# A nanobody against a DUF2285 domain

A tryptophan sits on one helix of the target, a DUF2285 domain-containing protein from Pseudomonadota, with aliphatic side chains around it and charged ones farther out. The binder is a nanobody directed at this surface. All structures and binding outcomes here are computed predictions, and none comes from an experiment.

Target sequence: MLRPRLDAPIADEPPNSDQLTDYDEVHVIHYVILLDAERDRVAWEDVAREALLIDPDREPARARRAYETHLARARWMANSGWQQMLRAGGVNDLRRHAPD

Starting nanobody: QVQLQESGGGLVAAGGSLRLSCAASGNNFRLIIMGWYRQAPGKERELVASILGGDMPFYADSVKGRFTISRDNAKNTVYLAMASLKPEDTAVYYCAADSDIDLVLQFGRPGSIDYWGQGTQVTVSS

Predicted starting complex, target first:
């Protein structure tokens, strides 16, 4: 399991998969930020600028797309992916976790 | 320094319900993941449920569908609502938390956890 990094490169769209991807493992904290922002009714422009690092004033279509696709993936993480992540790490492969 | 205080344990008949609470206190803390472990006599401490942020819960198979974890940021409190309790749920329940982004995925490993409560006893009678 790959370690989350807030400085990891952010794609315009996350992978579209029924399964957990390396991108998801690295960006799980970004997904937390997106879900918390939605709950708190933070404007999507601020989320794109601050969490996804795409300036909505310069690139509004790109910023909106990245926001929508990452938020959709974050919801999938909350419903399925996070559970897969912890089960895989707990049973199958310590190589996927940072060793202590 | 963060301190975790559990409450809500006790004795309950099988089929009953309990709600555990864990209040976090301290200066300038950010707890990204919180959760509950339990330890029955003679057994190892095991993860019961965790919540990443406010919206990403995890449940052990033995409790899924019966237990619900939730978090109230206004009170700095995590809850475990336990329903349909069984005698095998009898254990000391420990609140656990971590603030380190780098270690959040290791929350299933008790040796990697930064903060623990003192525990609250749950006893389910037949």
């Amino acid at each position: 399991m790959l370690r989350p990094r807030l400085d990891a490169p952010i794609a315009d769209e996350p992978p579209n998969s029924d399964q957990l991807t390396d991108y998801d493992e690295v960006h799980v904290i970004h997904y937390v930020i997106l879900l918390d922002a939605e709950r708190d009714r933070v404007a999507w422009e601020d989320v794109a600028r601050e969490a996804l690092l795409i300036d909505p004033d310069r690139e509004p279509a790109r910023a909106r797309r990245a926001y929508e696709t990452h938020l959709a993936r974050a919801r999938w993480m909350a419903n399925s992916g996070w559970q897969q992540m912890l089960r895989a790490g707990g049973v199958n492969d310590l190589r996927r976790h940072a060793p202590d | 320094q963060v301190q975790l205080q559990e409450s809500g344990g006790g004795l309950v008949a099988a089929g009953g319900s309990l709600r555990l609470s864990c209040a976090a206190s301290g200066n300038n803390f950010r707890l990204i993941i919180m959760g509950w472990y339990r330890q029955a006599p003679g057994k190892e401490r095991e993860l019961v449920a965790s919540i990443l942020g406010g919206d990403m819960p995890f449940y052990a198979d033995s409790v899924k569908g019966r237990f619900t974890i939730s978090r109230d940021n206004a009170k700095n409190t995590v809850y475990l609502a336990m329903a349909s309790l069984k005698p095998e749920d009898t254990a000391v329940y420990y609140c656990a938390a971590d603030s380190d982004i780098d270690l959040v995925l290791q929350f299933g490993r008790p040796g990697s956890i930064d903060y623990w409560g003192q525990g609250t006893q749950v006893t389910v009678s037949s």

Numbering runs sequentially along each chain, without an antibody scheme. At the start, binder I33, L52, M56 and L105 surround the tryptophan, target W82. Each round mutates the parent, meaning the best design so far.

## Round 1: D55A, D102E

In CDR2, D55 touches target L35 and pairs with R39, but lies near the like-charged D36. In CDR3, D102 forms a salt bridge with target R3. Once both mutations are made, the predicted interaction is strengthened, and both are kept.

The pose shifts. A55 still meets L35, E102 retains the bridge, and binder G54 and N73 gain hydrogen bonds to D36. Relieving repulsion may outweigh the lost R39 pairing, though neither mutation is tested alone.

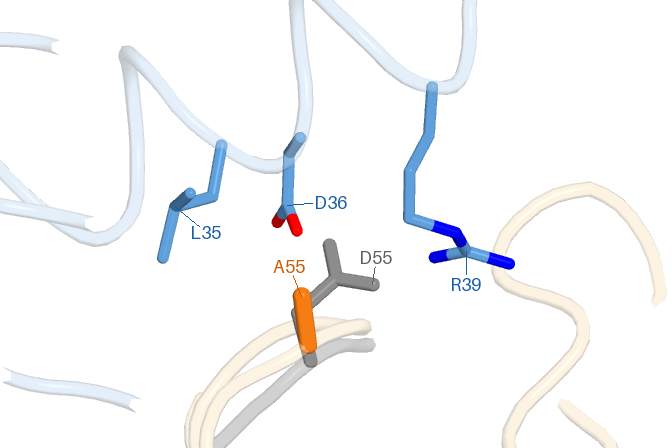
D55A near target L35, D36 and R39, with the old side chain gray, the new one orange and target residues blue. Only one of the repeated predictions is pictured each time, with dashes for its possible hydrogen bonds; the text counts only contacts that most of the models share.

## Round 2: G53N, F58L, L105Y

G53 grazes target V32 and D36, F58 rests against Q83 and L86, and L105 against M1, P4 and M85. With these mutations introduced, predicted affinity falls sharply.

No reliable pose emerges. Reshaping two hydrophobic contacts at once may spoil the fit, but the cause cannot be assigned.

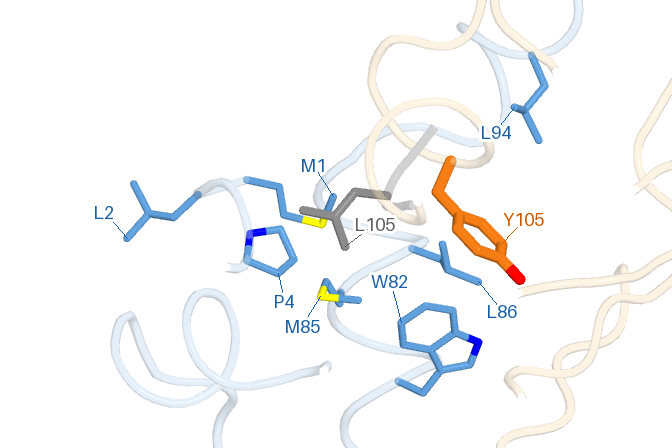
L105Y with target M1, P4, W82 and M85.

## Round 3: G54R, A55T, E102K

The G54 backbone hydrogen-bonds to target D36 and R39, A55 touches L35, and E102 pairs with R3. With all three mutations applied, predicted binding is greatly reduced.

The complex cannot be modelled with confidence. Placing positive charges near R39 and R3 is a plausible cause.

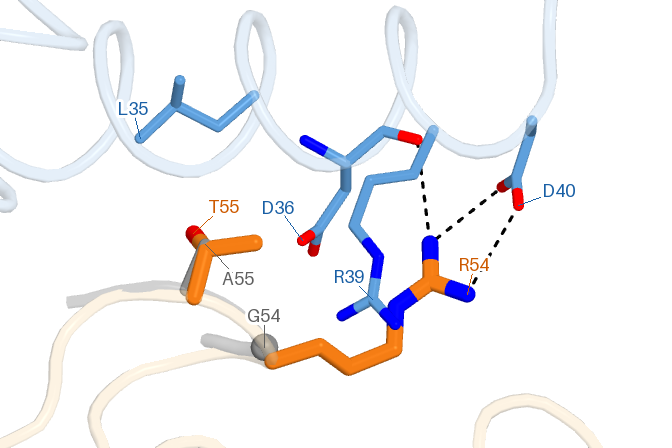
G54R and A55T beside target L35, D36, R39 and D40.

## Round 4: I101E, G108R

In CDR3, I101 lies against target I29, while G108 only brushes L94. With both mutations in place, the binder is predicted to underperform the parent.

In a shifted pose, E101 still meets I29 and R108 reaches target M1 and L86, but binder I32 loses I29. The arginine gains no hydrogen bond, which may leave its charge poorly accommodated.

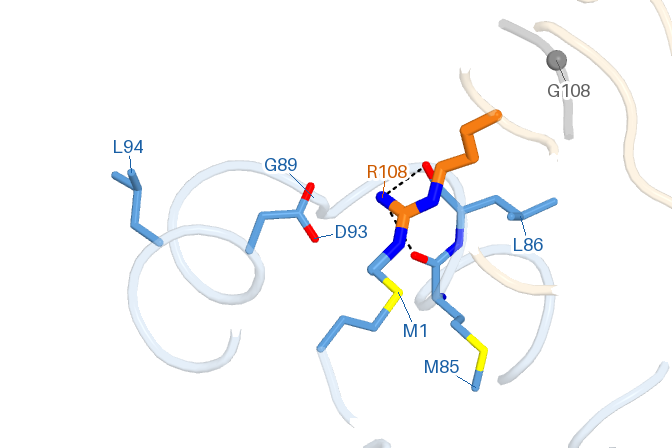
G108R among target M1, M85, L86 and G89.

## Round 5: P57L

P57 in CDR2 skims target A78, W82 and Q83. With P57L, predicted binding improves, and the leucine is carried forward.

L57 itself makes little contact. Elsewhere, binder I33 gains W82, V104 gains target I29 and L105 gains E25, although some peripheral hydrogen bonds disappear. The benefit is probably indirect, as removing proline's ring frees the backbone to settle differently.

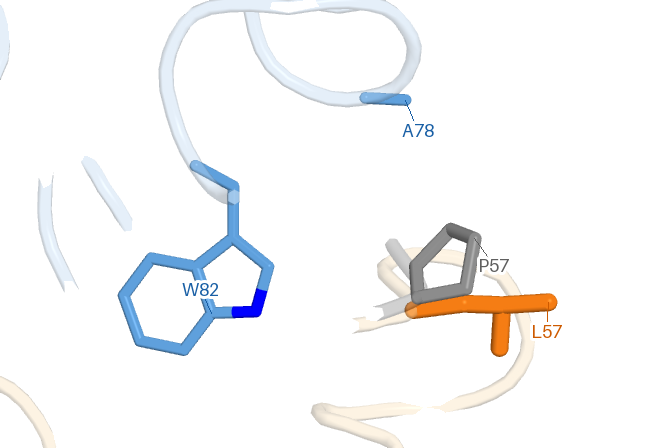
P57L near target A78 and W82.

## Round 6: A55E, L57I, I101E

A55 now lies loosely by target L35, D36, R39 and A78. L57 grazes W82 and Q83, and I101 contacts L6 and I29. Once these mutations are made, the predicted interaction is severely undermined.

No trustworthy pose results. Returning an acid to the vicinity of D36 is one suspect among the three changes.

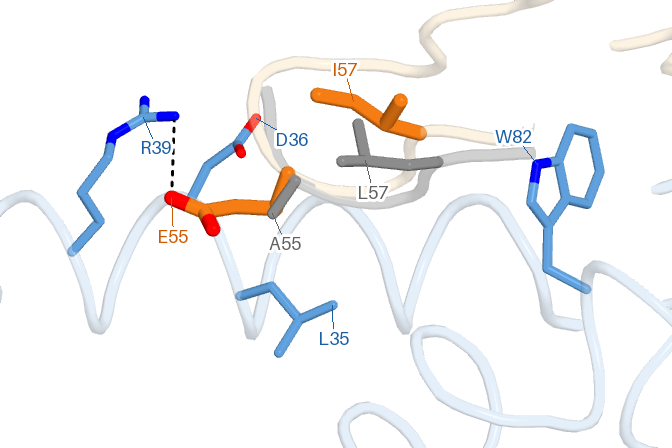
A55E and L57I with target L35, D36, R39 and W82.

## Round 7: I32L, G108R

I32 in CDR1 lightly touches target I29, and G108 lightly touches L86. With the pair introduced, predicted affinity falls.

L32 holds no steady contact, and R108 only skims target L86 and V91. Binder I33 loses W82 and Y59 loses its backbone hydrogen bond to Q83, so useful contacts seem to be surrendered for little return.

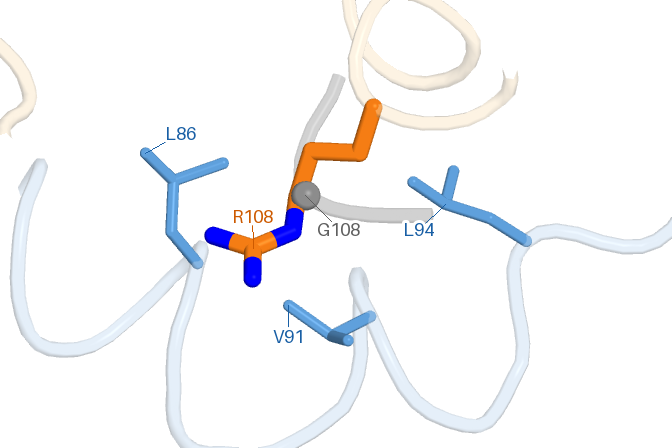
G108R near target L86, V91 and L94.

## Round 8: S50L, L52V, L57F

In CDR2, L52 sits against target V32 and W82. S50 brushes W82 and L86, and L57 brushes W82 and Q83. With the three mutations applied, predicted binding is much reduced.

The binder finds no convincing pose. Shortening one side chain while enlarging two others may disrupt the fit around W82.

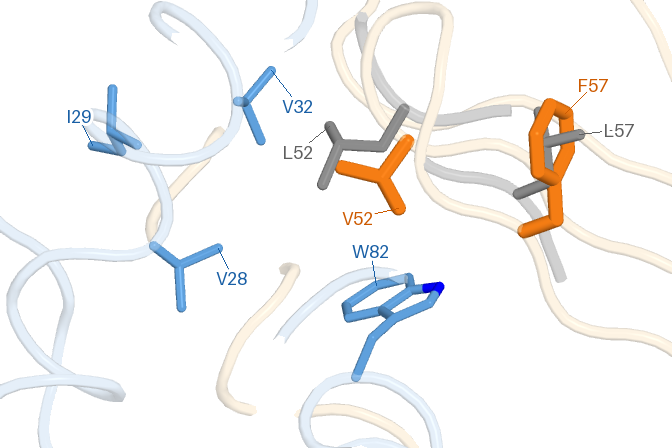
L52V and L57F with target V28, I29, V32 and W82.

## Round 9: D98L, G108R

D98 in CDR3 has no steady target contact, and G108 grazes L86. With both mutations in place, the binder is predicted to outbind the parent, which it replaces.

L98 also stays off the target. R108, however, lies against target L86 and G89 and hydrogen-bonds to the backbone of L86 and R87. Carbonyls at a helix end are good partners for arginine. Since G108R accompanied losses in rounds 4 and 7, D98L may help position the loop, perhaps by removing a competing internal charge.

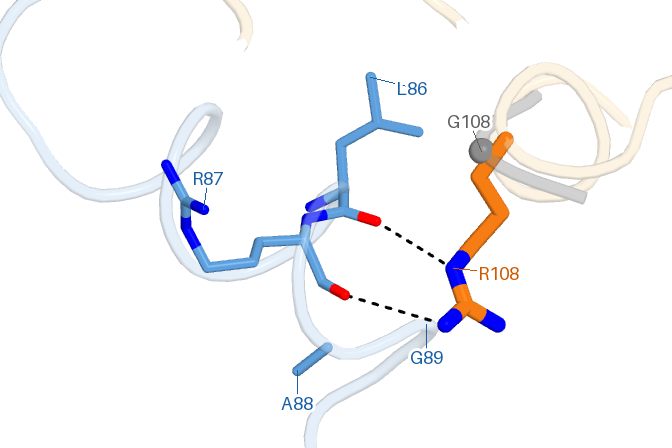
G108R beside target L86, R87, A88 and G89.

## Round 10: L57M, R108K

L57 skims target W82 and Q83, while R108 bonds to the backbone of L86 and R87. With these mutations, predicted binding weakens.

M57 remains peripheral, and K108 makes only glancing contacts, without the hydrogen bonds. Lysine preserves the charge, so the likelier loss is arginine's broad hydrogen-bonding group.

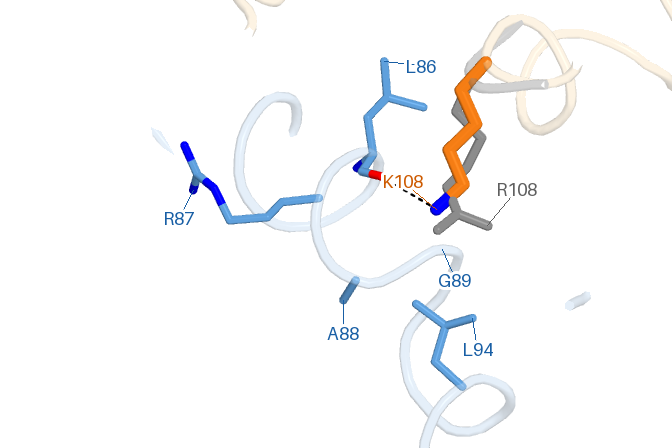
R108K with target L86, R87, A88, G89 and L94.

## Round 11: G53N, G54Q, I101L

G53 brushes target V32 and D36, the G54 backbone bonds to D36, and I101 contacts L6 and I29. Once the mutations are made, the predicted interaction is undermined.

N53 meets V32 and bonds to D36, and L101 keeps the old contacts. Yet Q54 loses its backbone bond, as binder R108 does its own. The glycines may permit a close approach that larger residues disturb.

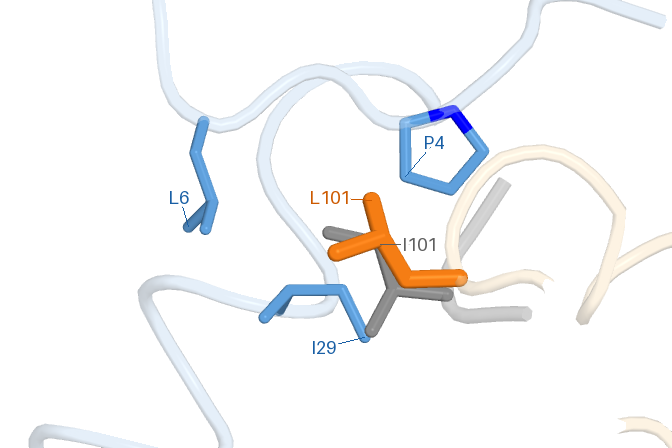
I101L with target P4, L6 and I29.

## Round 12: S50Y, G54S, I101K

S50 grazes target L86, G54 bonds to D36, and I101 rests against L6 and I29. With all three mutations introduced, predicted affinity falls steeply.

S54 still bonds to D36, but K101 loses steady contact. Y50 meets target W82 and L94 in a shifted pose, where binder M56 loses L35 and F58 loses Q83 and R87. The bulky tyrosine may be displacing CDR2.

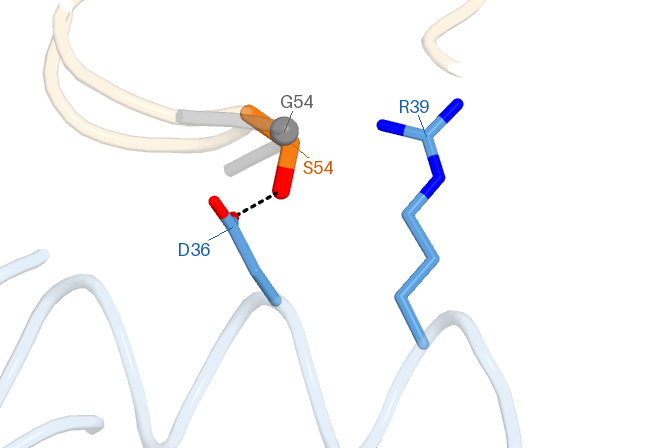
G54S beside target D36 and R39.

## Round 13: F29V, I33M, F58Y

In CDR1, F29 makes no steady target contact and I33 only skims W82. F58 lies against target Q83, L86 and R87. With these mutations applied, predicted binding is enhanced, and all three are kept.

M33 now rests against W82, Y58 preserves the old contacts, and V29 stays off the target. Methionine's flexible reach is a plausible contributor, though it is not isolated.

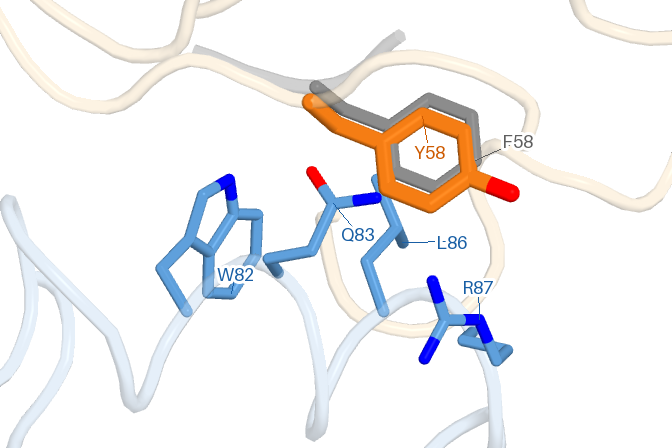
F58Y with target W82, Q83, L86 and R87.

## Round 14: I101E

I101 contacts target L6 and I29. With I101E in place, the binder is predicted to roughly match the parent, which is retained.

E101 touches the same residues, probably through its methylene groups. This tolerance suggests that the accompanying mutations matter more in rounds 4 and 6, although those parents differ.

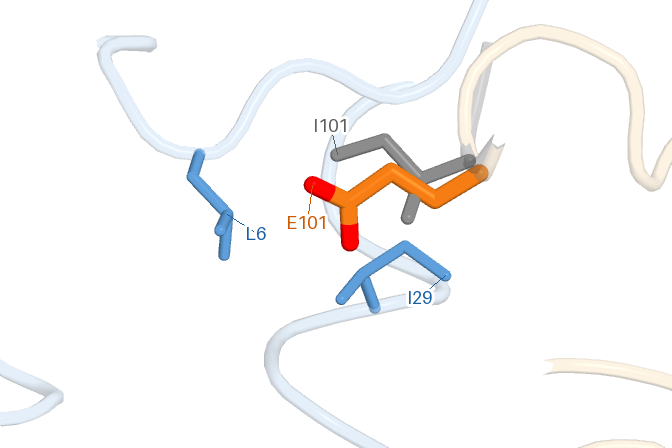
I101E between target L6 and I29.

## Round 15: I32L, I101E

Binder I32 brushes target I29 and V32, and I101 contacts L6 and I29. With both mutations, predicted binding holds about steady, and the parent stays.

L32 remains marginal, E101 keeps I29, and binder M56 trades target Y31 for M77. These small exchanges appear to balance.

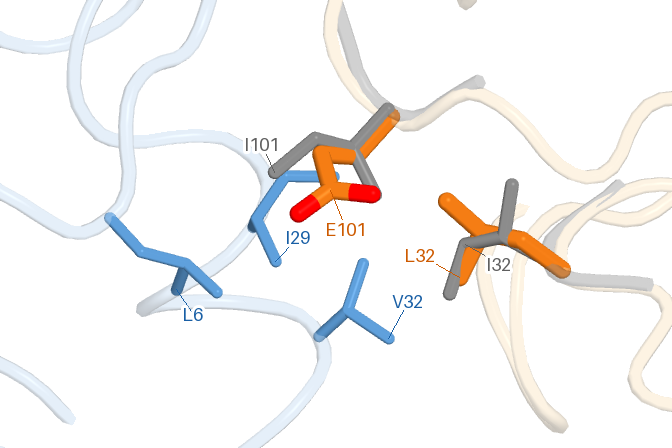
I101E and I32L near target L6, I29 and V32.

## Round 16: F107M, R108L

In CDR3, F107 grazes target L86, while R108 contacts L86 and R87 and bonds to the R87 backbone. Once both mutations are made, the predicted interaction is badly undermined.

M107 only brushes target V91. L108 still meets L86 but has no side-chain donor. The pose shifts and binder L105 loses E25 and W82, suggesting that this end of the loop steadies its neighbours.

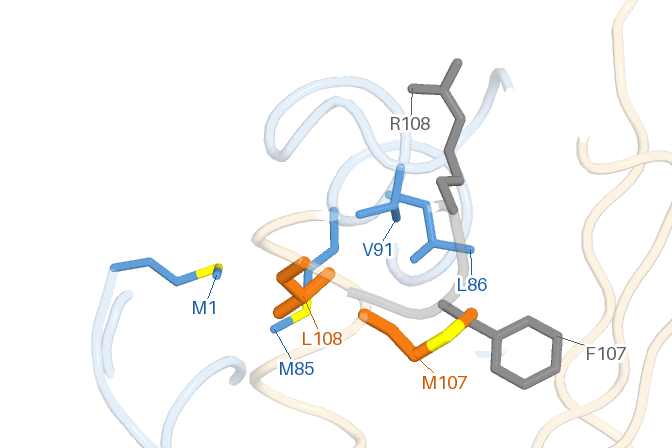
R108L and F107M with target M1, M85, L86 and V91, the old binder overlaid on the new pose.

## Round 17: I32L, I101E, S112A

Binder I32 skims target I29 and V32, I101 contacts L6 and I29, and S112 in CDR3 has no steady partner. With the mutations introduced, predicted affinity is about level, and none is adopted.

All three positions keep their previous contacts or lack of them, consistent with tolerant sites.

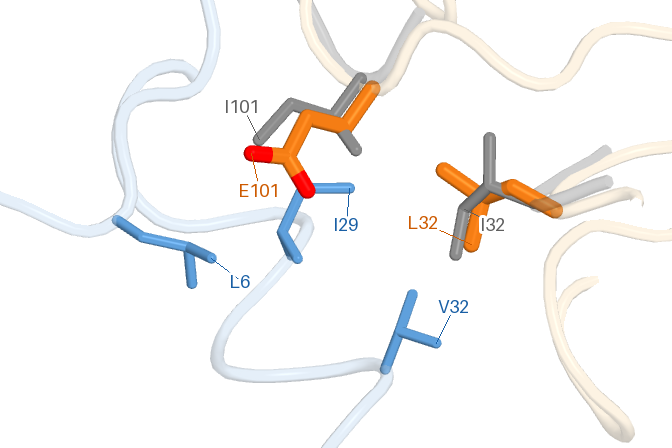
I101E and I32L beside target L6, I29 and V32.

## Round 18: L52V, L57M

L52 lies against target V32 and W82, and L57 grazes W82 and Q83. With both mutations applied, predicted binding is greatly reduced.

Both replacements touch the same residues as before, so the contacts do not explain the size of the loss. L52V also accompanies the large drop in round 8, hinting that valine fills this space poorly.

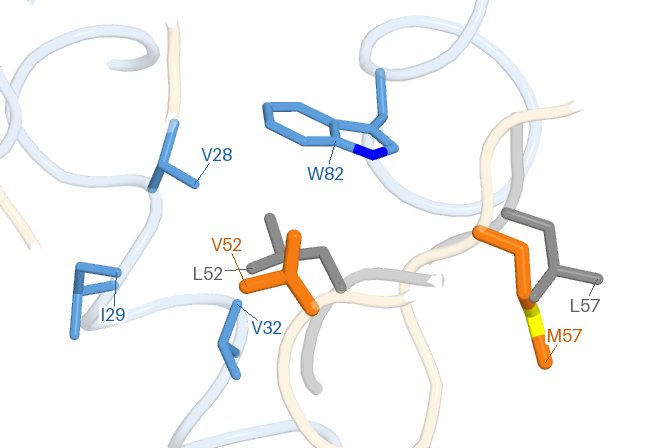
L52V and L57M with target V28, I29, V32 and W82.

## What this target asks of a binder

The best design comes from round 13 and carries F29V, I33M, D55A, P57L, F58Y, D98L, D102E and G108R. Its interface is confidently modelled, and it is predicted to bind far better than the start.

Best design: QVQLQESGGGLVAAGGSLRLSCAASGNNVRLIMMGWYRQAPGKERELVASILGGAMLYYADSVKGRFTISRDNAKNTVYLAMASLKPEDTAVYYCAALSDIELVLQFRRPGSIDYWGQGTQVTVSS

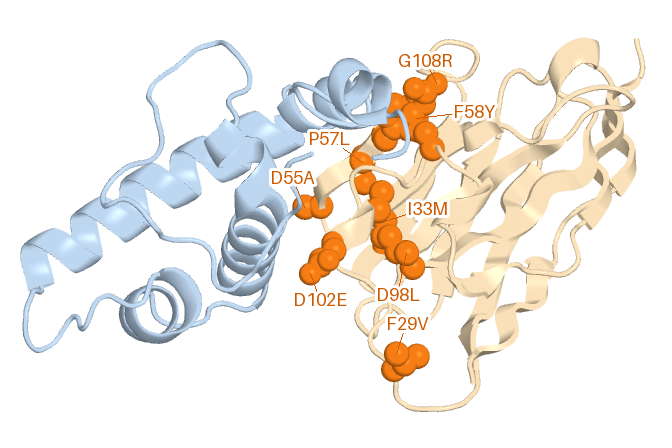
The whole complex, target pale blue and binder pale orange, with side chains that differ from the start as orange spheres.

The predictions favor a hydrophobic collar around target W82, formed by binder M33, L52, M56 and L105, with an aromatic residue at binder position 58 against target Q83, L86 and R87. Leucine outperforms proline at binder position 57.

At the edges, they favor binder glycines at 53 and 54 and alanine at 55 near target D36 and R39. Binder E102 and D61 supply acids for target R3 and R87, respectively. Arginine at binder position 108, in the company of L98, reaches the target backbone at the helix end.

Binder position 101 tolerates glutamate, and 32 and 112 accept conservative changes in the best design. The changes to avoid, all inferred from combined mutations, are added bulk at binder positions 50, 53 and 54, valine at 52, an acid at 55, a positive charge at 102 and replacement of R108.